# Fitting a minibinder to a lipocalin-like protein

The target, a lipocalin-like domain-containing protein from Cytophagales, posed a problem of mixed chemistry. Along its strands and loops, hydrophobic side chains lay scattered among threonines, amides and charged groups, so a binder had to cover nonpolar surface while leaving polar groups with a partner or access to water.

Target sequence: MSPHKLFWTALLIMLNVACSQSDDAVAPATEATLSADINGQSFTTGSAVSTYEKATKRLTVTGSTNTHQVGFTLVDFSGASAITLEDRLSNKSTGSYVDVKKNTMYTIQGGRTGTVTVTRFSGNVIEGTFSLKTYNSGDKTEVVVSNGQFKMPVENL

Starting minibinder, 67 residues: MSEKDLKILAELKDEIIKGKVDVFKVDPDDNPHILFLAGDDFIKLPFKNKKEAKEFLKKVVKIRKLR

Modelled complex:
Amino acid sequence: MSPHKLFWTALLIMLNVACSQSDDAVAPATEATLSADINGQSFTTGSAVSTYEKATKRLTVTGSTNTHQVGFTLVDFSGASAITLEDRLSNKSTGSYVDVKKNTMYTIQGGRTGTVTVTRFSGNVIEGTFSLKTYNSGDKTEVVVSNGQFKMPVENL
Amino acid sequence: MSEKDLKILAELKDEIIKGKVDVFKVDPDDNPHILFLAGDDFIKLPFKNKKEAKEFLKKVVKIRKLR
């Protein structure tokens, strides 16, 4: 067996193994997106983040730009489900909106609710739809978040 | 983790244990920060990078498990 032929074969194998089995054999990350209508105005962002506390079963989702920030927390969360977002003081699942320019937060309160439908929670990805109505008692205005959609990687904590 | 960050964790420890604080990781335009929400109040903590924000969140989780 010629050393030259063995060297070529070994090089090809090493390149394929290095490319395919390296410690970076993580599949390409899922693109993160979140979109909704904020008081009827379209909002879309790639700056969307999800975290999951497995031990406490708390899941968060946020999406943000320099003007809008929307987010929700799901408690006792274990997978695909339909969840009601409840009052900010309930210690249950809830959501919020932040007007970034005004530095003002709007919360679920005063009999308002929201919903989250999680259609996928697998492969370190969460995906679904959402809506919520929020309010700020200081400025006495409502912010309605409708037609919410999200898909993003989950950061396990 | 800065001394300021540890101070905020100490101030919020009881509220975190009681489950009265929602904690979000937020990263608009590669500007990671942690948002704390309690009732109608919120606080933002900026971090240099996503890794430092994640390490901070792990400490929040440890505090929450003290319950």

All structures and outcomes described here were computed, and none was measured in an experiment.

In the starting design, the binder's first strand ran along target T62, with F24 and K25 side by side. Binder L37 and F42, on the second and third strands, met target M105, and D40 in the loop between them paired with target R88. The binder's second helix lay against target E53, R58 and L157. Each trial made one change to the working design, the best found up to that point, and was compared with it.

## The first strands, their connecting loop and the second helix

The D27I variant was predicted to lose a great deal of affinity. Binder D27, in the loop after the first strand, had only grazed target S47 and V49, and isoleucine grazed V49 alone. The binder shifted, however, and its F24 left target T60 and T62 while gaining G95 and S96. The aspartate may have mattered more for the shape of the loop than for any direct contact.

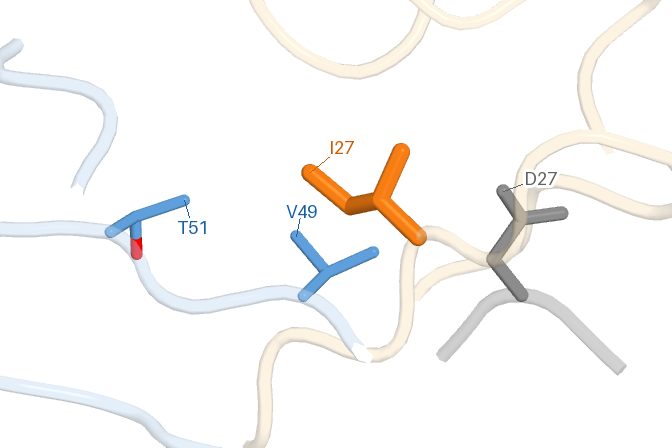
D27I near target V49 and T51, with the old binder laid onto the new pose, the old side chain in gray, the new one in orange and target residues in blue. In every panel, a dashed line is a polar contact in that particular model; the description keeps to bonds found in a majority of the models.

What V61A did to predicted binding was reduce it sharply. On the binder's second helix, valine had rested against target E53 and L157, whereas with alanine the binder could not be placed reliably. A lone methyl group was probably too small to fill that space.

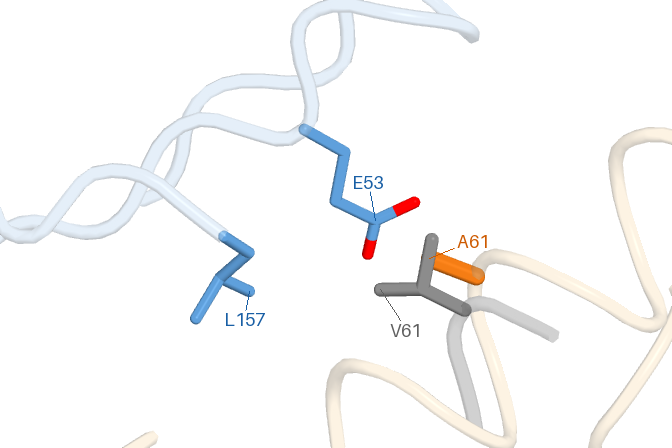
V61A beside target E53 and L157.

It seemed from the modelling that the H33Y variant bound about as strongly as the working design. Histidine on the binder's second strand had just brushed target Q69, and tyrosine formed a hydrogen bond to it in a shifted pose. Such a bond can merely replace one to water, which might explain the lack of benefit. The change was not kept.

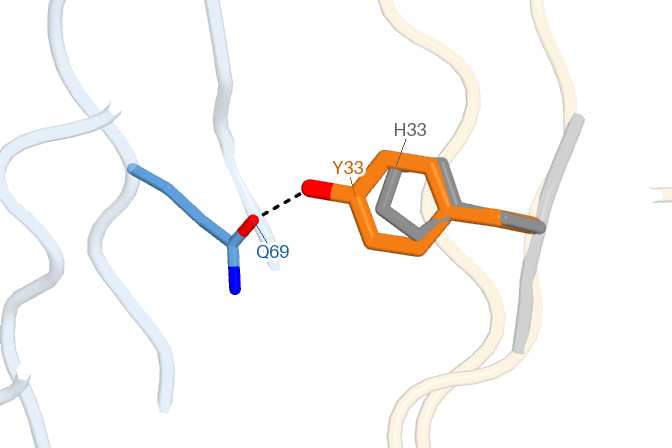
H33Y and target Q69, with the old binder laid onto the new pose.

Variant K25T behaved as a weaker binder in the predictions. The first-strand lysine had lain against target V49, T51 and E155, forming a salt bridge with the last. Threonine kept V49 and the backbone hydrogen bond to target T62, but lost the rest, and the binder moved. The short, polar side chain apparently offered too little in exchange.

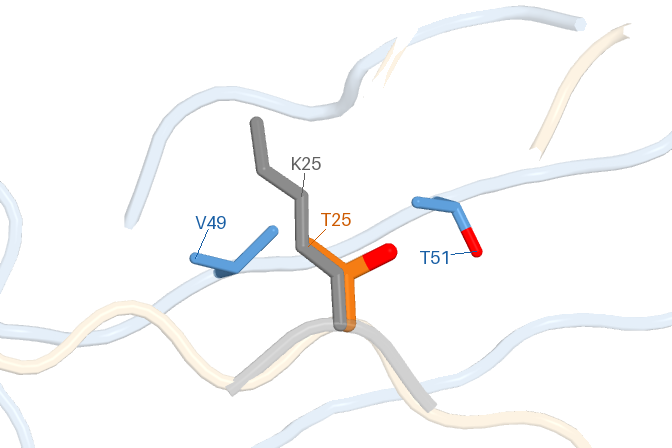
K25T with target V49 and T51, the old binder superimposed on the new pose.

The R64W variant was expected to lose much of its affinity. This arginine on the binder's second helix had formed a salt bridge with target E53 and leaned on T56 and R58, despite the like charge of R58. Tryptophan left the binder without a dependable pose. Either the missing charge or the bulk of the rigid ring could have been responsible.

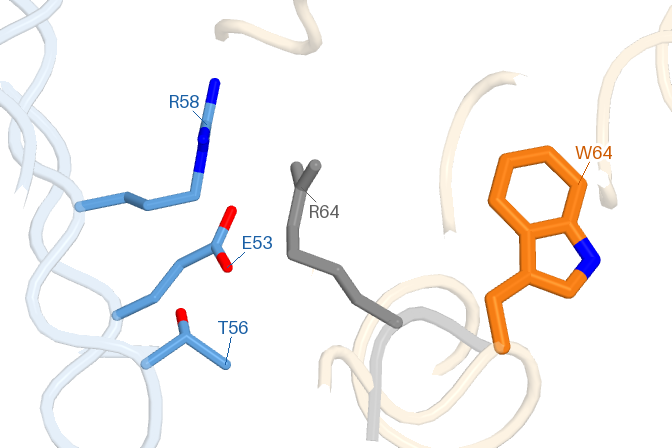
R64W laid onto the earlier design's pose, with target E53, T56 and R58.

The effect of F24L on computed binding was to reduce it. From the binder's first strand, phenylalanine had covered target T60, T62 and F72. In a shifted pose, leucine met target V49 instead and took over the backbone hydrogen bond to T62 from binder K25. This suggested that the aromatic ring had helped hold the strand in register.

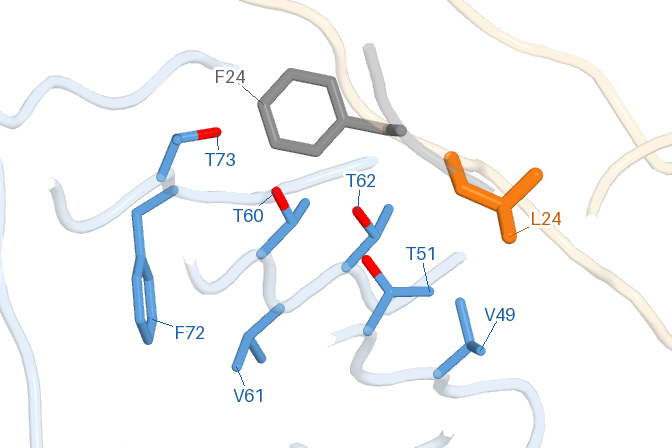
F24L among target V49, T60, T62 and F72.

The P28L variant appeared, as modelled, to bind far less strongly than the working design. Proline in the binder's loop had made only glancing contact with target S47 and S64, yet the variant had no well-defined placement. Those contacts did not explain the loss; proline's restraint on the backbone might.

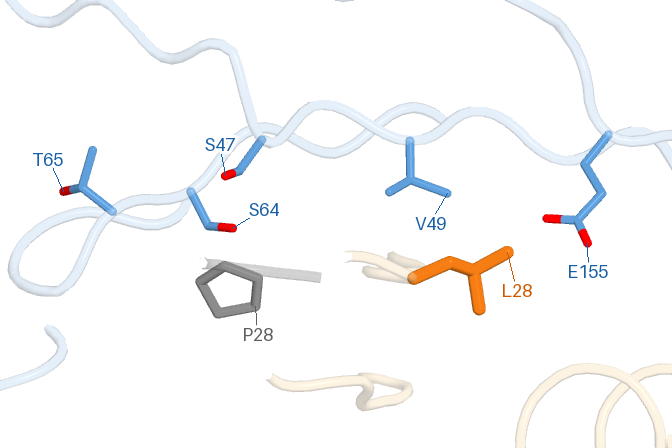
P28L laid onto the earlier design's pose, near target S47, V49 and S64.

## The third strand and the helix face

Variant F42M behaved as an improved binder in the predictions and became the working design. On the binder's third strand, phenylalanine had contacted target N103 and M105, and methionine kept both while also reaching V98. Nearby, binder K44 gained a hydrogen bond to target N103, while binder D40 stopped packing against target R88 but kept its salt bridge. A flexible chain probably followed this uneven surface better than a flat ring.

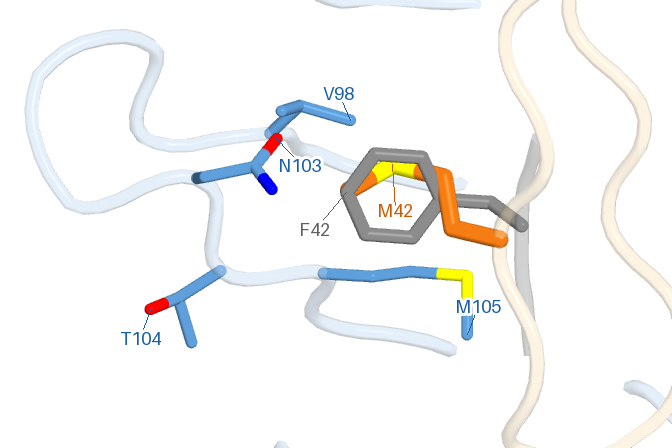
F42M with target V98, N103, T104 and M105.

The V61N variant was predicted to suffer a large loss of affinity. The binder's valine had fitted against target E53 and L157, and asparagine, like alanine earlier, gave no trustworthy pose. Since asparagine is near valine in size but polar, the position seemed to need nonpolar character as well as bulk.

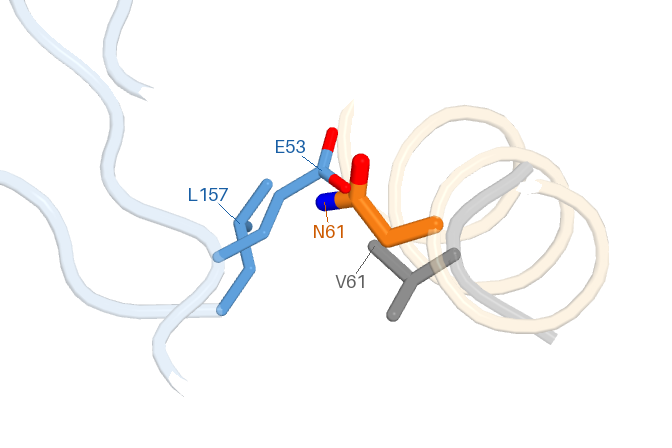
V61N laid onto the earlier design's pose, beside target E53 and L157.

What K44R did to modelled binding was essentially nothing. Lysine and arginine each donated a hydrogen bond from the binder's third strand to target N103, so either long, basic side chain appeared to serve. Binder K25 lost its packing against target T51 at no evident cost. Lysine stayed at position 44.

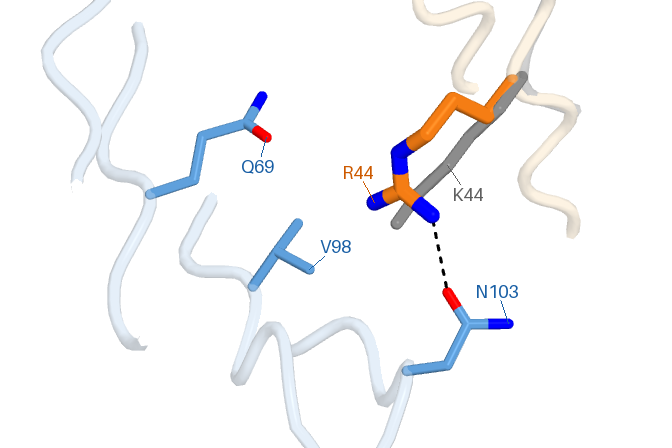
K44R near target Q69, V98 and N103.

## Around target R88 and M105, and the binder's tail

It seemed from the computation that the D40E variant bound much less strongly than the working design. The aspartate in the binder's loop had formed a salt bridge with target R88, whereas glutamate only lay against that arginine. The extra methylene presumably put the carboxylate out of position, showing that conserving a charge need not conserve its interaction.

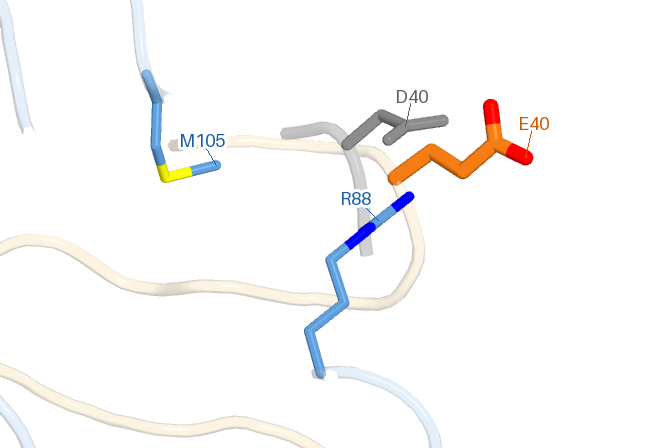
D40E with target R88 and M105.

Variant L37I was modelled as equivalent to the working design and was not adopted. Both isomers rested on target M105 from the binder's second strand. Elsewhere, binder D40 regained packing against target R88, while the first strand lost contact with target G71 and T51. Moving the branch point of this aliphatic side chain seemed to matter little.

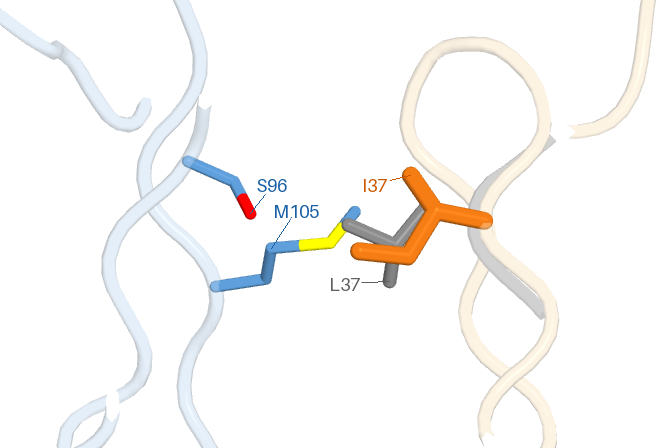
L37I beside target S96 and M105.

The R67G variant was predicted to lose affinity. Neither residue at the binder's C-terminus held a lasting contact with the target, so there was no local explanation. Among several distant differences, binder K25 lost its backbone hydrogen bond to target T62, and binder D27 came near the like-charged target E155. Glycine may have loosened the end of the helix.

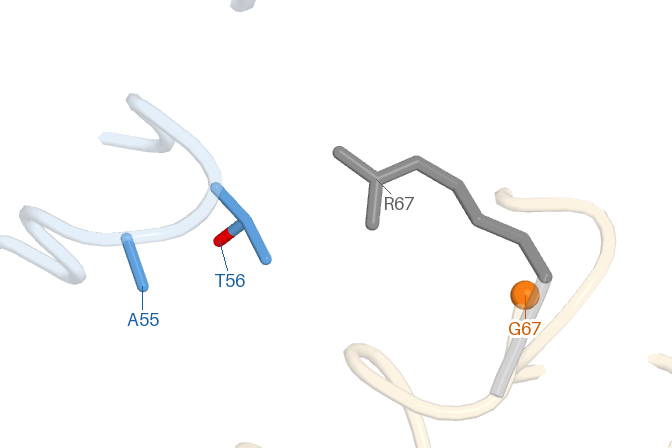
R67G with target A55 and T56.

What L37F did to computed binding was weaken it. Phenylalanine kept the leucine's contact with target M105 and added S96, but the binder's first strand lost contact with target G71 and T51. The same losses had been harmless with L37I, so the contacts alone did not account for the result. The larger ring may simply have fitted less comfortably.

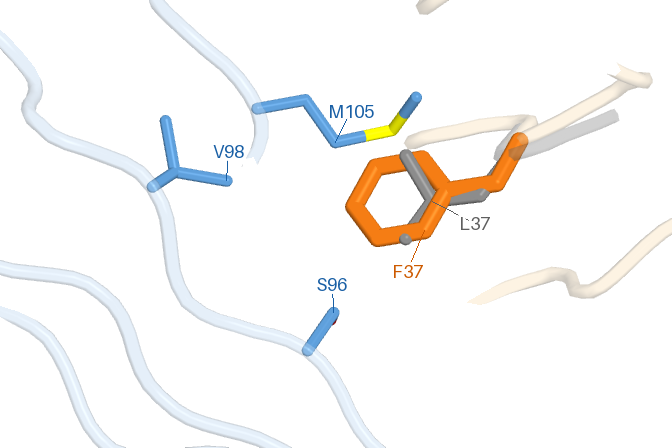
L37F among target S96, V98 and M105.

## Across the binder's sheet

In the modelled complex, the K25I variant seemed to bind more strongly, and it became the working design, with F42M retained. Isoleucine gave up the lysine's salt bridge to target E155 but preserved the packing against V49 and T51 and the backbone hydrogen bond to T62. Binder K50 now lay against target E155, and binder D22 and D40 gained packing against target T73 and R88, respectively. Threonine, tried before F42M, had also given up the salt bridge, so isoleucine's larger nonpolar surface was a plausible reason for their different outcomes.

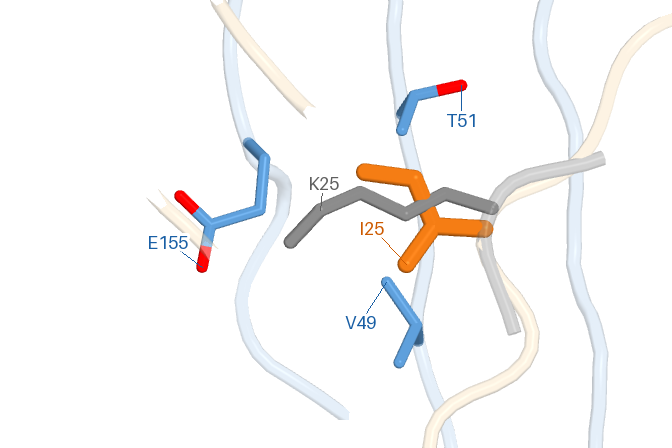
K25I with target V49, T51 and E155.

Variant M42K behaved as a compromised binder in the predictions. Lysine still touched target M105 and formed a hydrogen bond to N103, but the methionine's contact with V98 disappeared, as did the bond from binder K44 to N103. Flexibility alone was apparently insufficient when the chain ended in a charge.

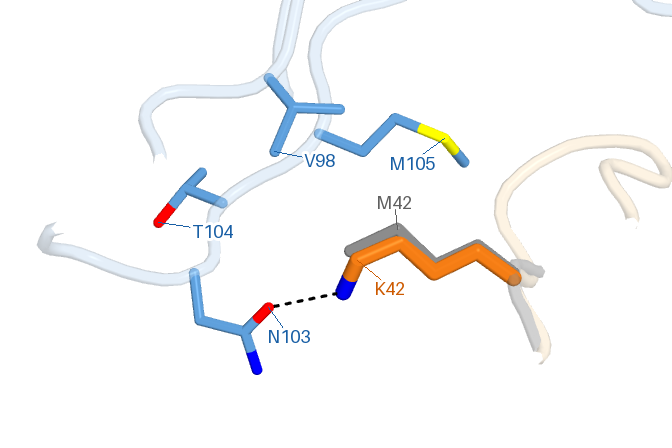
M42K beside target V98, N103, T104 and M105.

## Along the target's loops

The K65L variant was expected to keep the affinity of the working design. Near the end of the binder's second helix, lysine had touched target A55, and leucine touched T56 as well. The added contact may have been too exposed to count for much, and the change was not carried forward.

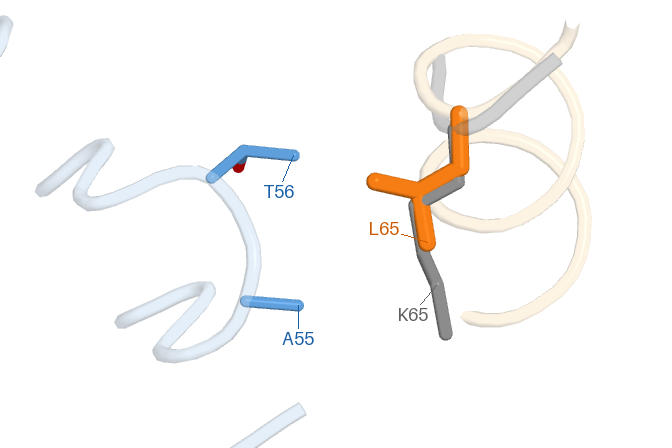
K65L next to target A55 and T56.

The effect of M42F on predicted binding was a steep reduction. Restoring the binder's original phenylalanine kept target N103 and M105 but gave up V98. Binder K44 lost its hydrogen bond to target N103, and binder K50 its salt bridge to target E155; new contacts with target T73, S47 and S64 evidently did not compensate. The preference for methionine thus held with I25 in place.

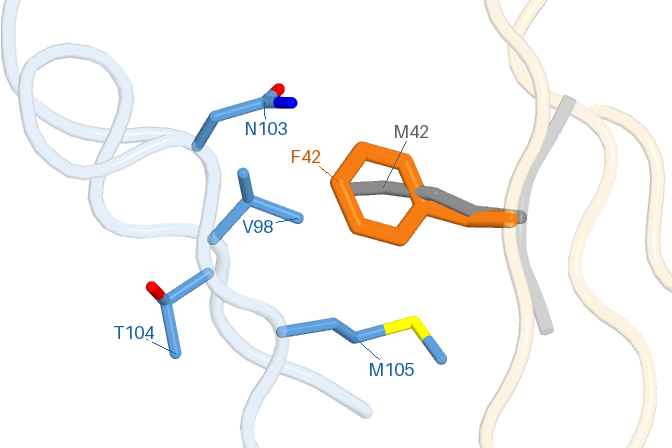
M42F with target V98, N103, T104 and M105.

The D40F variant appeared, as computed, to bind about as strongly as the working design, and was not kept. Phenylalanine gave up the aspartate's salt bridge but spread over target R88, L89 and T107. Target R88 also gained a salt bridge with binder D22 and backbone hydrogen bonds involving binder K20 and L37. These replacements, absent with D40E, probably offset the loss.

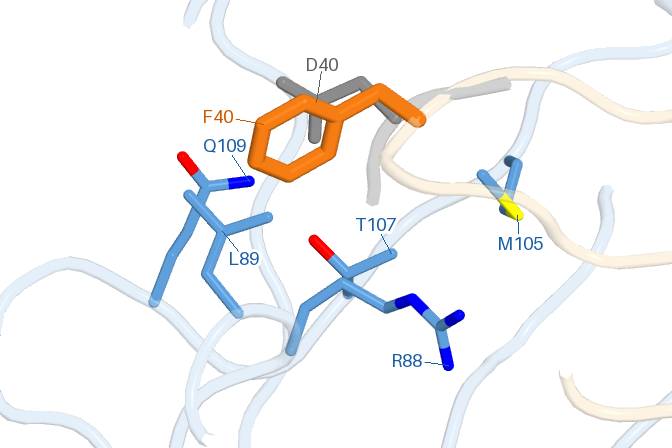
D40F among target R88, L89, M105, T107 and Q109.

## The whole interface

The best design overall was K25I/F42M, which was predicted to bind far better than the starting design.

Final sequence: MSEKDLKILAELKDEIIKGKVDVFIVDPDDNPHILFLAGDDMIKLPFKNKKEAKEFLKKVVKIRKLR

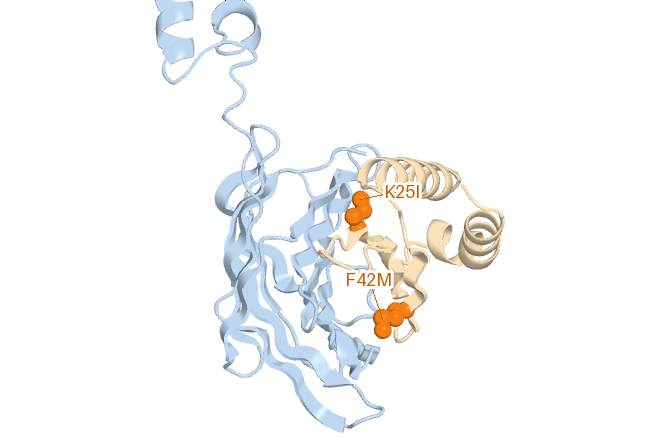
The final complex, with the target in pale blue, the binder in pale orange and the side chains changed by K25I/F42M as orange spheres.

On the binder's first strand, the predictions favored an aromatic F24 over target T60, T62 and F72, and a nonpolar I25 against V49 and T51, its backbone bonded to T62. Around target V98, N103 and M105, they favored a flexible, uncharged methionine at binder position 42, supported by leucine or isoleucine at 37 and lysine or arginine at 44. On the helix, they favored the hydrophobic V61 against target E53 and L157, and R64 paired with E53. Target R88 was served about equally by a short aspartate at binder position 40 or by a phenylalanine accompanied by other polar partners.

The predictions disfavored a small or polar residue at binder position 61, leucine at 24, threonine at 25, glutamate at 40, lysine at 42, and the aromatic rings tried at 37, 42 and 64. They also favored retaining binder D27, P28 and R67, whose replacements were costly even though these residues had little or no contact with the target.